# Designing a minibinder for the ribonuclease VapC

Our target is the bacterial ribonuclease VapC: MAASVADASVLAALLFDEPRRAEAEELLADADLFEPTLLPYELASVARKKIRLDPEQEEPVLRALELLAEVPFRWVVVDQHESVRLAVRTGLTTYDAAYLWTARSVGAQLVTFDARLQTAVGETEA

Our starting minibinder is: MIDLADLSPLQRVMLANREIWRDKYRRAASRGDDISIAIARETISPSADDDDLEALIERYRRRR

A model of the two together, with the target as the first chain:
Amino acid sequence: MAASVADASVLAALLFDEPRRAEAEELLADADLFEPTLLPYELASVARKKIRLDPEQEEPVLRALELLAEVPFRWVVVDQHESVRLAVRTGLTTYDAAYLWTARSVGAQLVTFDARLQTAVGETEA
Amino acid sequence: MIDLADLSPLQRVMLANREIWRDKYRRAASRGDDISIAIARETISPSADDDDLEALIERYRRRR
Repeated sequence: MAASVADASVLAALLFDEPRRAEAEELLADADLFEPTLLPYELASVARKKIRLDPEQEEPVLRALELLAEVPFRWVVVDQHESVRLAVRTGLTTYDAAYLWTARSVGAQLVTFDARLQTAVGETEA
Repeated sequence: MIDLADLSPLQRVMLANREIWRDKYRRAASRGDDISIAIARETISPSADDDDLEALIERYRRRR
């Protein structure tokens, strides 16, 4: 199993049947998932937006969210001071910086569909 | 056929999630709701959903 941090862009694609779902499944098929504790709130925000955009999706979106309890996440408490410094240095939001910080703190690969976060993976040590 | 006993917990979640969305597609089709839009977004998914996940799991087994 490969230690990975997946951000909300990847997990939302997987859970909510976005066009890149198959890619997300492939990237995470053998993953040992470490995640910042903010992830459930970010996924709830995505879910709310999807349901507002398409009410027909409410049932499957909420059922997919219930599956989060079955996902074997290894939760990581992000160091607030260090993550703020990382966000400032990289120009990322504090939410995106939390994923990058988590990946570096456990030595995991960061898996993301967000181009700005992907670029930051290649650039920096905090 | 996939034997669930051979799957990791995360892989079992992925299969359960695919069944959630497959059930939505099936119900929408049986109701005759805006079938052309539903088919374009949900049942004609270019991923060939079930085959893709099975292929992914088989690839994982071969890596072992």

Every structure and every change in binding here is a computer prediction, not a measurement.

## 1. W21I

A note on W21I: predicted binding goes up. In the binder's first helix, tryptophan hydrogen-bonds to the backbone of target L15 and lies against F16, D17, Q57, P60 and V61. Isoleucine touches just target D17 and R21, but the binder repositions, bringing its I20 against target A64 and its K24 to the backbone of target F16. Perhaps the bulky ring was preventing a better overall fit. This variant becomes the current lead.

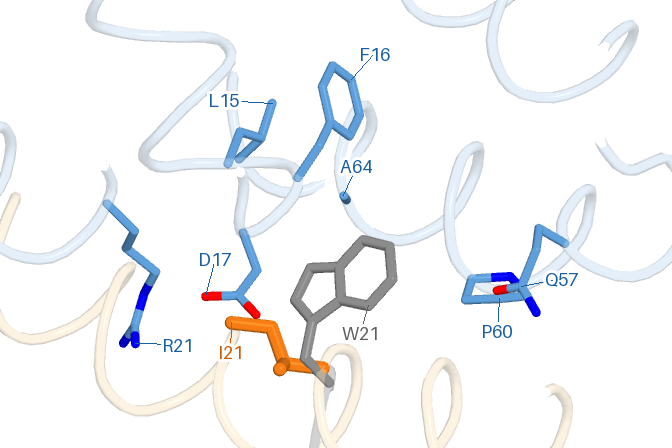
W21I near target L15, F16, D17 and R21, with the old side chain gray, the new one orange and target residues blue. In every panel, a dashed line is a polar contact in that particular model; the description keeps to bonds found in a majority of the models.

## 2. P46V

The P46V variant loses a great deal of predicted strength against the current lead. This loop proline nestles against target A8, S9 and V46, while its backbone hydrogen-bonds to K49. With valine, no reliable binding arrangement emerges. Valine is also nonpolar, so the missing ingredient may be the ring's shape and stiffness.

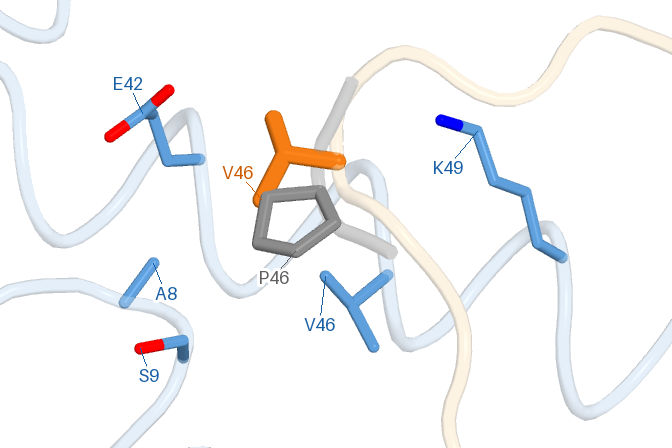
P46V beside target A8, S9, V46 and K49.

## 3. D23S

When we introduce D23S, the modelled complex is weaker. The aspartate, in the first helix, forms a salt bridge with target R63. Serine is shorter and uncharged, and makes no lasting contact. Losing that charge pair is the likely cost.

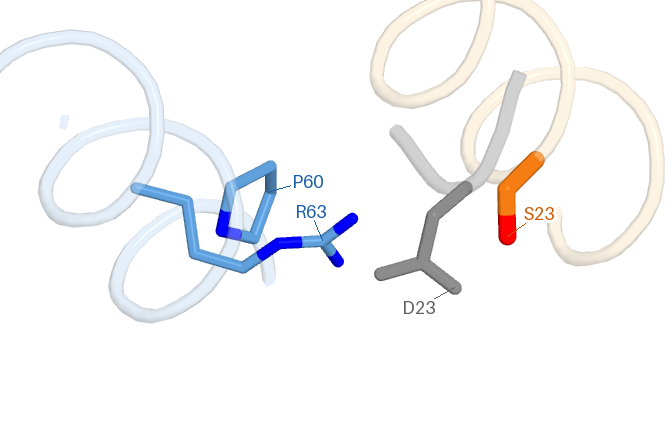
D23S with target P60 and R63.

## 4. I44W

For I44W, predicted binding goes down sharply. This loop isoleucine rests against target K49 and K50, probably along their hydrocarbon stems, and its backbone hydrogen-bonds to E18. The tryptophan variant cannot be placed with confidence, which suggests too little room for a double ring.

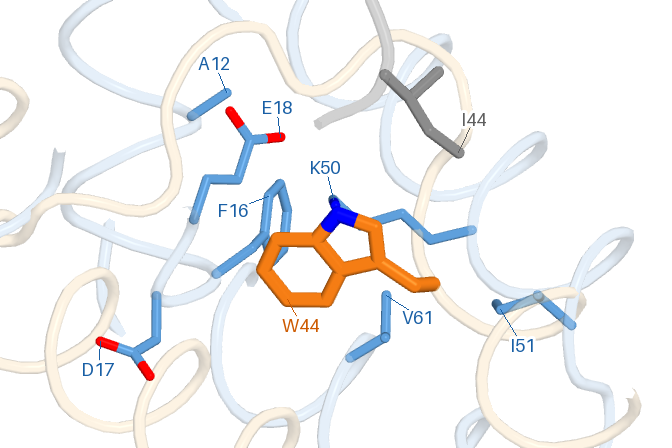
I44W laid onto the earlier design's pose, near target F16, D17, E18 and K50.

## 5. A28I and P46L

The variant carrying A28I and P46L falls far behind the current lead in predicted strength. Binder A28, in the first helix, only grazes target Q57, whereas P46 sits against target A8, S9 and V46. With both replaced, there is no dependable model of the complex. Our valine result makes the proline's loss a suspect, but we cannot separate the two swaps.

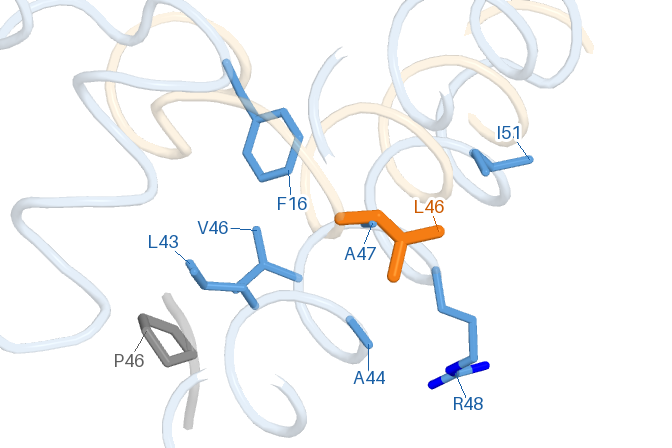
P46L laid onto the earlier design's pose, near target V46, A47 and R48.

## 6. L53A

With L53A, the predicted complex is much weaker. The binder's L53, in its third helix, leans on target K49 and R52. Alanine leaves the binding arrangement uncertain, perhaps because a lone methyl group cannot cover the nonpolar stretches of those long side chains.

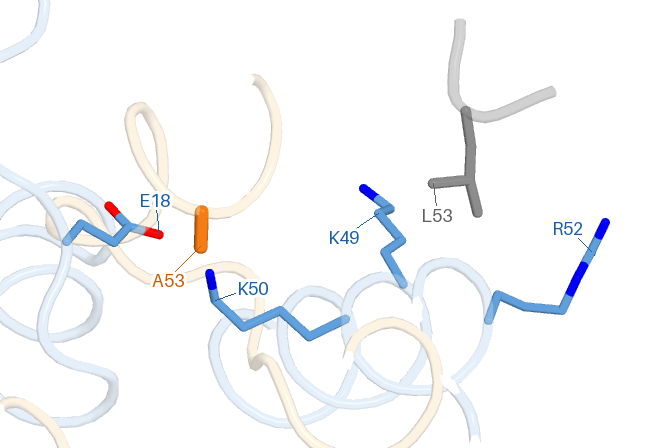
L53A laid onto the earlier design's pose, beside target K49, K50 and R52.

## 7. P9F

Now P9F: predicted binding drops steeply. At the start of the first helix, this proline meets target P72. With phenylalanine, no convincing complex forms. Proline suits a helix's first turn, and a large aromatic group may crowd the site, though this contact alone does not explain so large a loss.

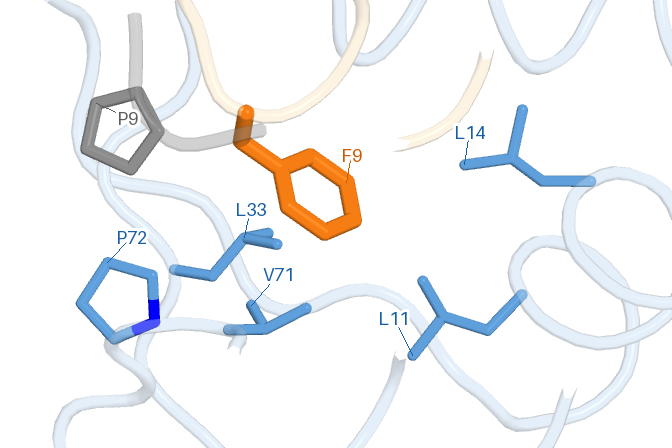
P9F near target L33, V71 and P72.

## 8. K24M and E42A

Together, K24M and E42A lose much of the current lead's predicted strength. Binder K24, in the first helix, hydrogen-bonds with target F16 and Q57 and lies along P60. Binder E42, in a loop, touches target L53 and makes a backbone hydrogen bond to K50. The swaps remove both charges, and the variant has no trustworthy placement. Either swap, or both, could be responsible.

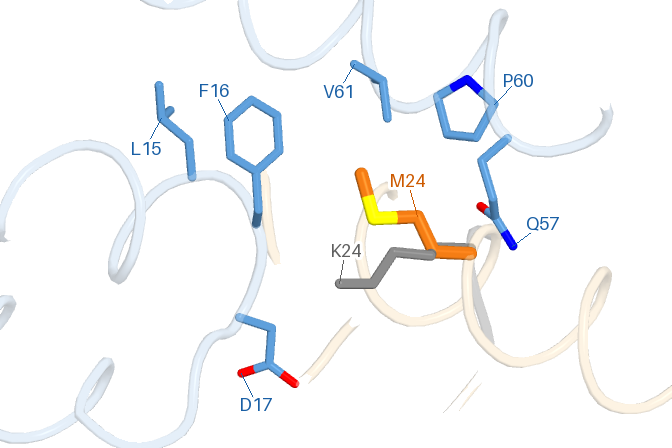
K24M near target F16, D17, Q57 and P60.

## 9. A48G

When A48G goes in, the modelled complex is far weaker. This loop alanine hydrogen-bonds to target K49 through its backbone. Glycine could make the same bond, yet the variant finds no clear way to sit on the target. Its extra flexibility may loosen the loop that presents that backbone.

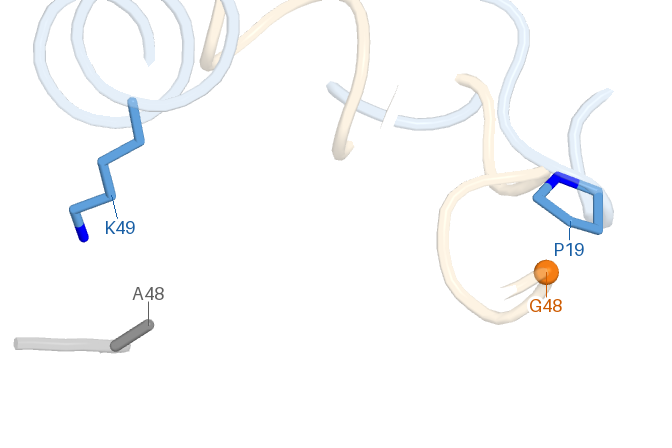
A48G laid onto the earlier design's pose, with target P19 and K49.

## 10. I20L

For I20L, predicted binding goes down. From the first helix, isoleucine fits among target P60, R63, A64 and L67. Leucine keeps only R63 and L67, and the salt bridge from binder D23 to target R63 disappears too. The two side chains are the same size, so the position of the branch appears to matter.

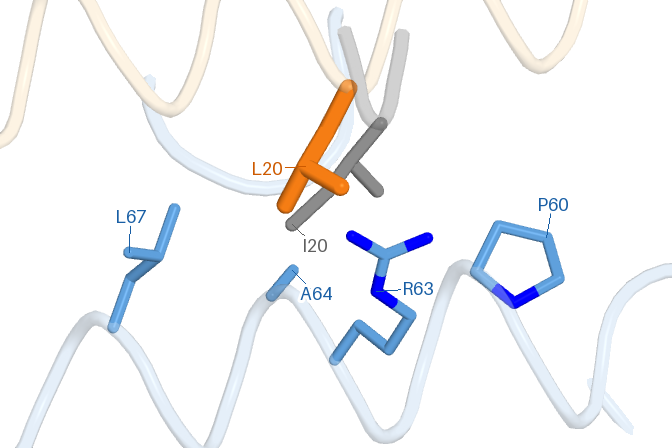
I20L among target P60, R63, A64 and L67.

## 11. L53V

The L53V variant gains predicted strength over the current lead. Valine keeps the leucine's contacts with target K49 and R52 and also reaches the target's own L53, which binder L56 and Y60 stop touching. Remembering alanine, we can infer that this spot favors a compact, branched side chain that still has some bulk. The current lead now carries W21I and L53V.

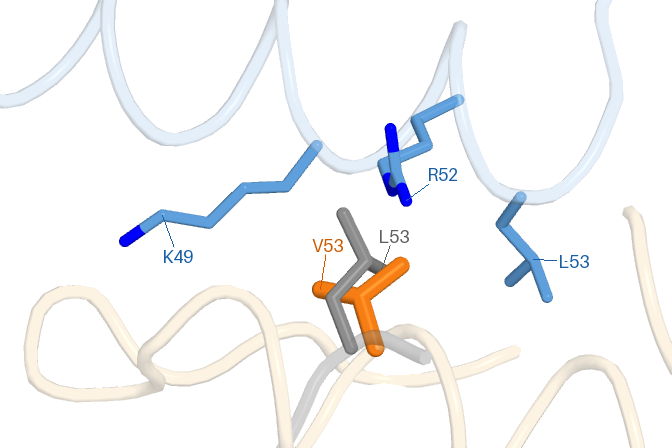
L53V against target K49, R52 and L53.

## 12. P46N

With P46N, the predicted complex is much weaker. We again give up the proline that fits against target A8, S9 and V46, and again get no reliable arrangement. Polar asparagine fares as poorly as nonpolar valine, strengthening the case that the ring itself matters.

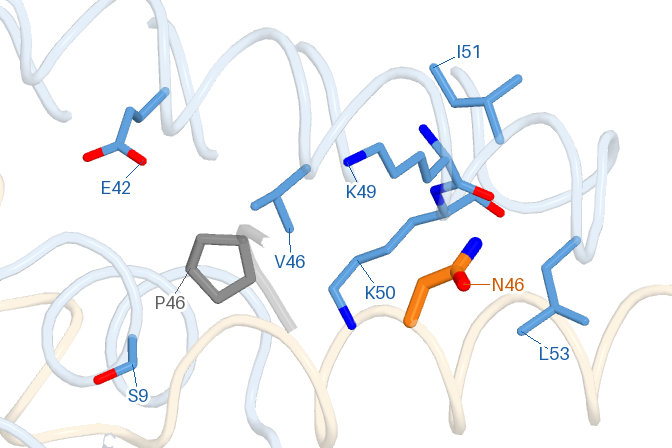
P46N laid onto the earlier design's pose, near target S9, V46 and K49.

## 13. N17S

A note on N17S: predicted binding falls. This first-helix asparagine hydrogen-bonds to the backbone of target L14 and L15 and touches L67. Serine brushes target L15 and bonds to R21 instead. The longer amide probably anchors the helix to the target's backbone in a way a short hydroxyl cannot.

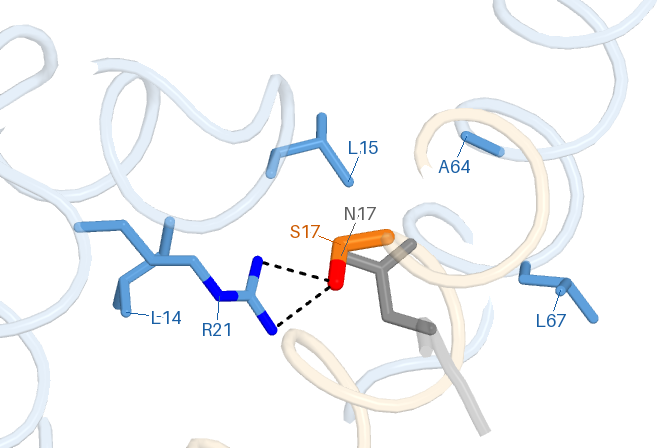
N17S with target L14, L15, R21 and L67.

## 14. T43Y and I57W

The variant with T43Y and I57W is predicted to lose heavily against the current lead. Binder T43, in the loop, touches target E18, and binder I57, in the third helix, meets target R52 and L53. With large aromatics at both positions, the complex cannot be modelled reliably. Crowding is plausible, but we cannot say at which site.

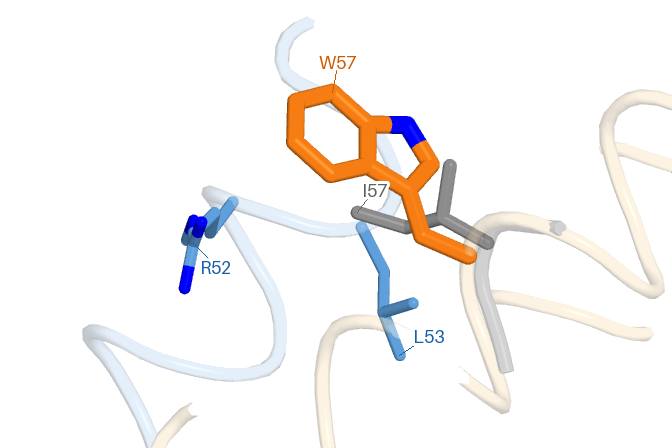
I57W beside target R52 and L53.

## 15. K24Y

When we introduce K24Y, the modelled complex is about as tight as before. Lysine hydrogen-bonds to the backbone of target F16 and touches P60. Tyrosine gives up that bond, keeps P60 and adds contact with E56, apparently an even trade. So a positive charge here seems dispensable, and the current lead keeps its lysine.

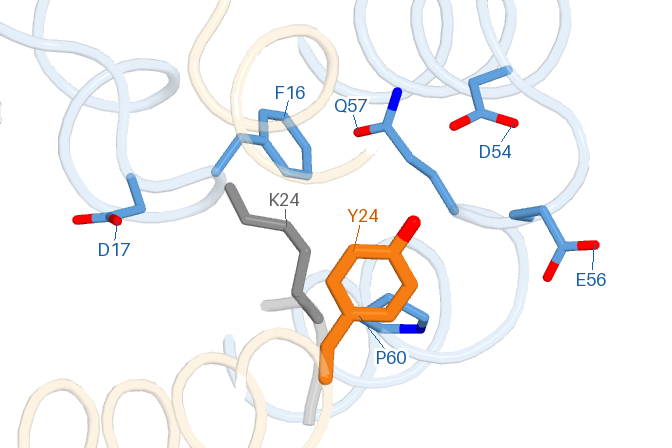
K24Y near target F16, E56 and P60.

## 16. L10I and E54D

For L10I with E54D, predicted binding goes up. In the first helix, leucine touches target L28 and V71, while isoleucine adds L14 and L33. In the third helix, aspartate preserves the glutamate's salt bridge to target R52, though it no longer lies against that residue. Binder S8 also gains a hydrogen bond to the backbone of target A29. Fuller hydrophobic packing is an appealing explanation, but neither swap appears alone. Both join the current lead.

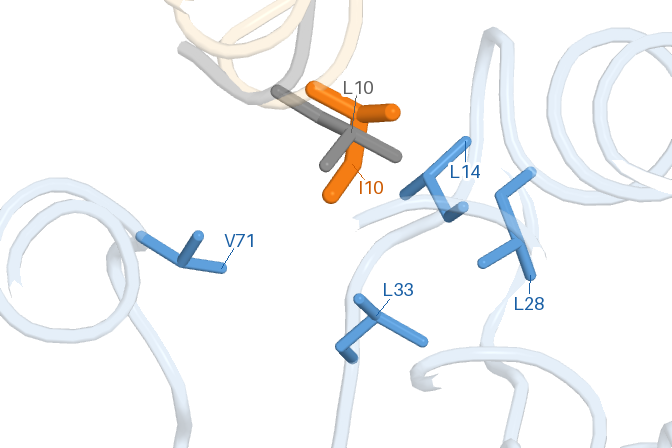
L10I among target L14, L28, L33 and V71.

## 17. V13K

The V13K variant loses a great deal of predicted strength against the current lead. This first-helix valine sits against target L67, E70 and V71. Lysine might in principle pair with E70, but no credible complex emerges. A long, charged side chain probably fits poorly against the nonpolar L67 and V71.

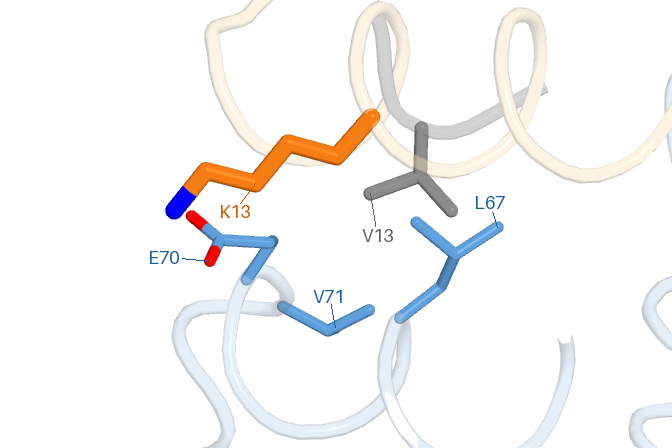
V13K laid onto the earlier design's pose, with target L67, E70 and V71.

## What VapC wants from a binder

Our best design is variant 16, which carries W21I, L53V, L10I and E54D. It is predicted to bind far better than the starting design, and its interface is modelled with confidence.

Here is its sequence: MIDLADLSPIQRVMLANREIIRDKYRRAASRGDDISIAIARETISPSADDDDVDALIERYRRRR

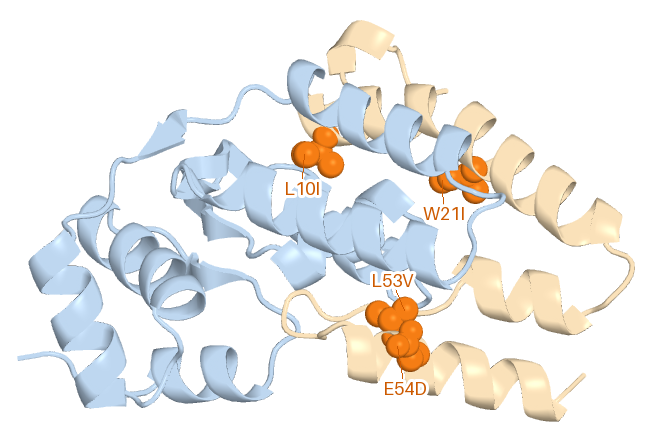
The whole final complex, with the target pale blue, the binder pale orange and side chains that differ from the start as orange spheres.

Along the binder's first helix, the predictions favor modest, branched hydrophobic side chains. I10 meets target L14, L28, L33 and V71, V13 covers target L67 and V71, and I20 fits between target P60 and L67. Position 21 prefers isoleucine to tryptophan, and the helix does better beginning with P9 than with phenylalanine. Polar partners complete this face: an amide at 17 for the backbone of target L15, and an acid at 23 for target R63. Position 24 accepts lysine or tyrosine.

In the binder's loop, the predictions favor keeping I44, P46 and A48, whose backbones bond to target E18 and K49. In the third helix, they favor valine at 53, against target K49, R52 and L53, and the best design pairs an aspartate at 54 with target R52.

They argue against aromatic bulk at 9 or 44, lysine at 13, leucine at 20, serine at 17 or 23, replacing the proline at 46, glycine at 48 and alanine at 53. Overall, the modelled VapC surface rewards side chains of the right shape, held on a steady backbone, more than it rewards size.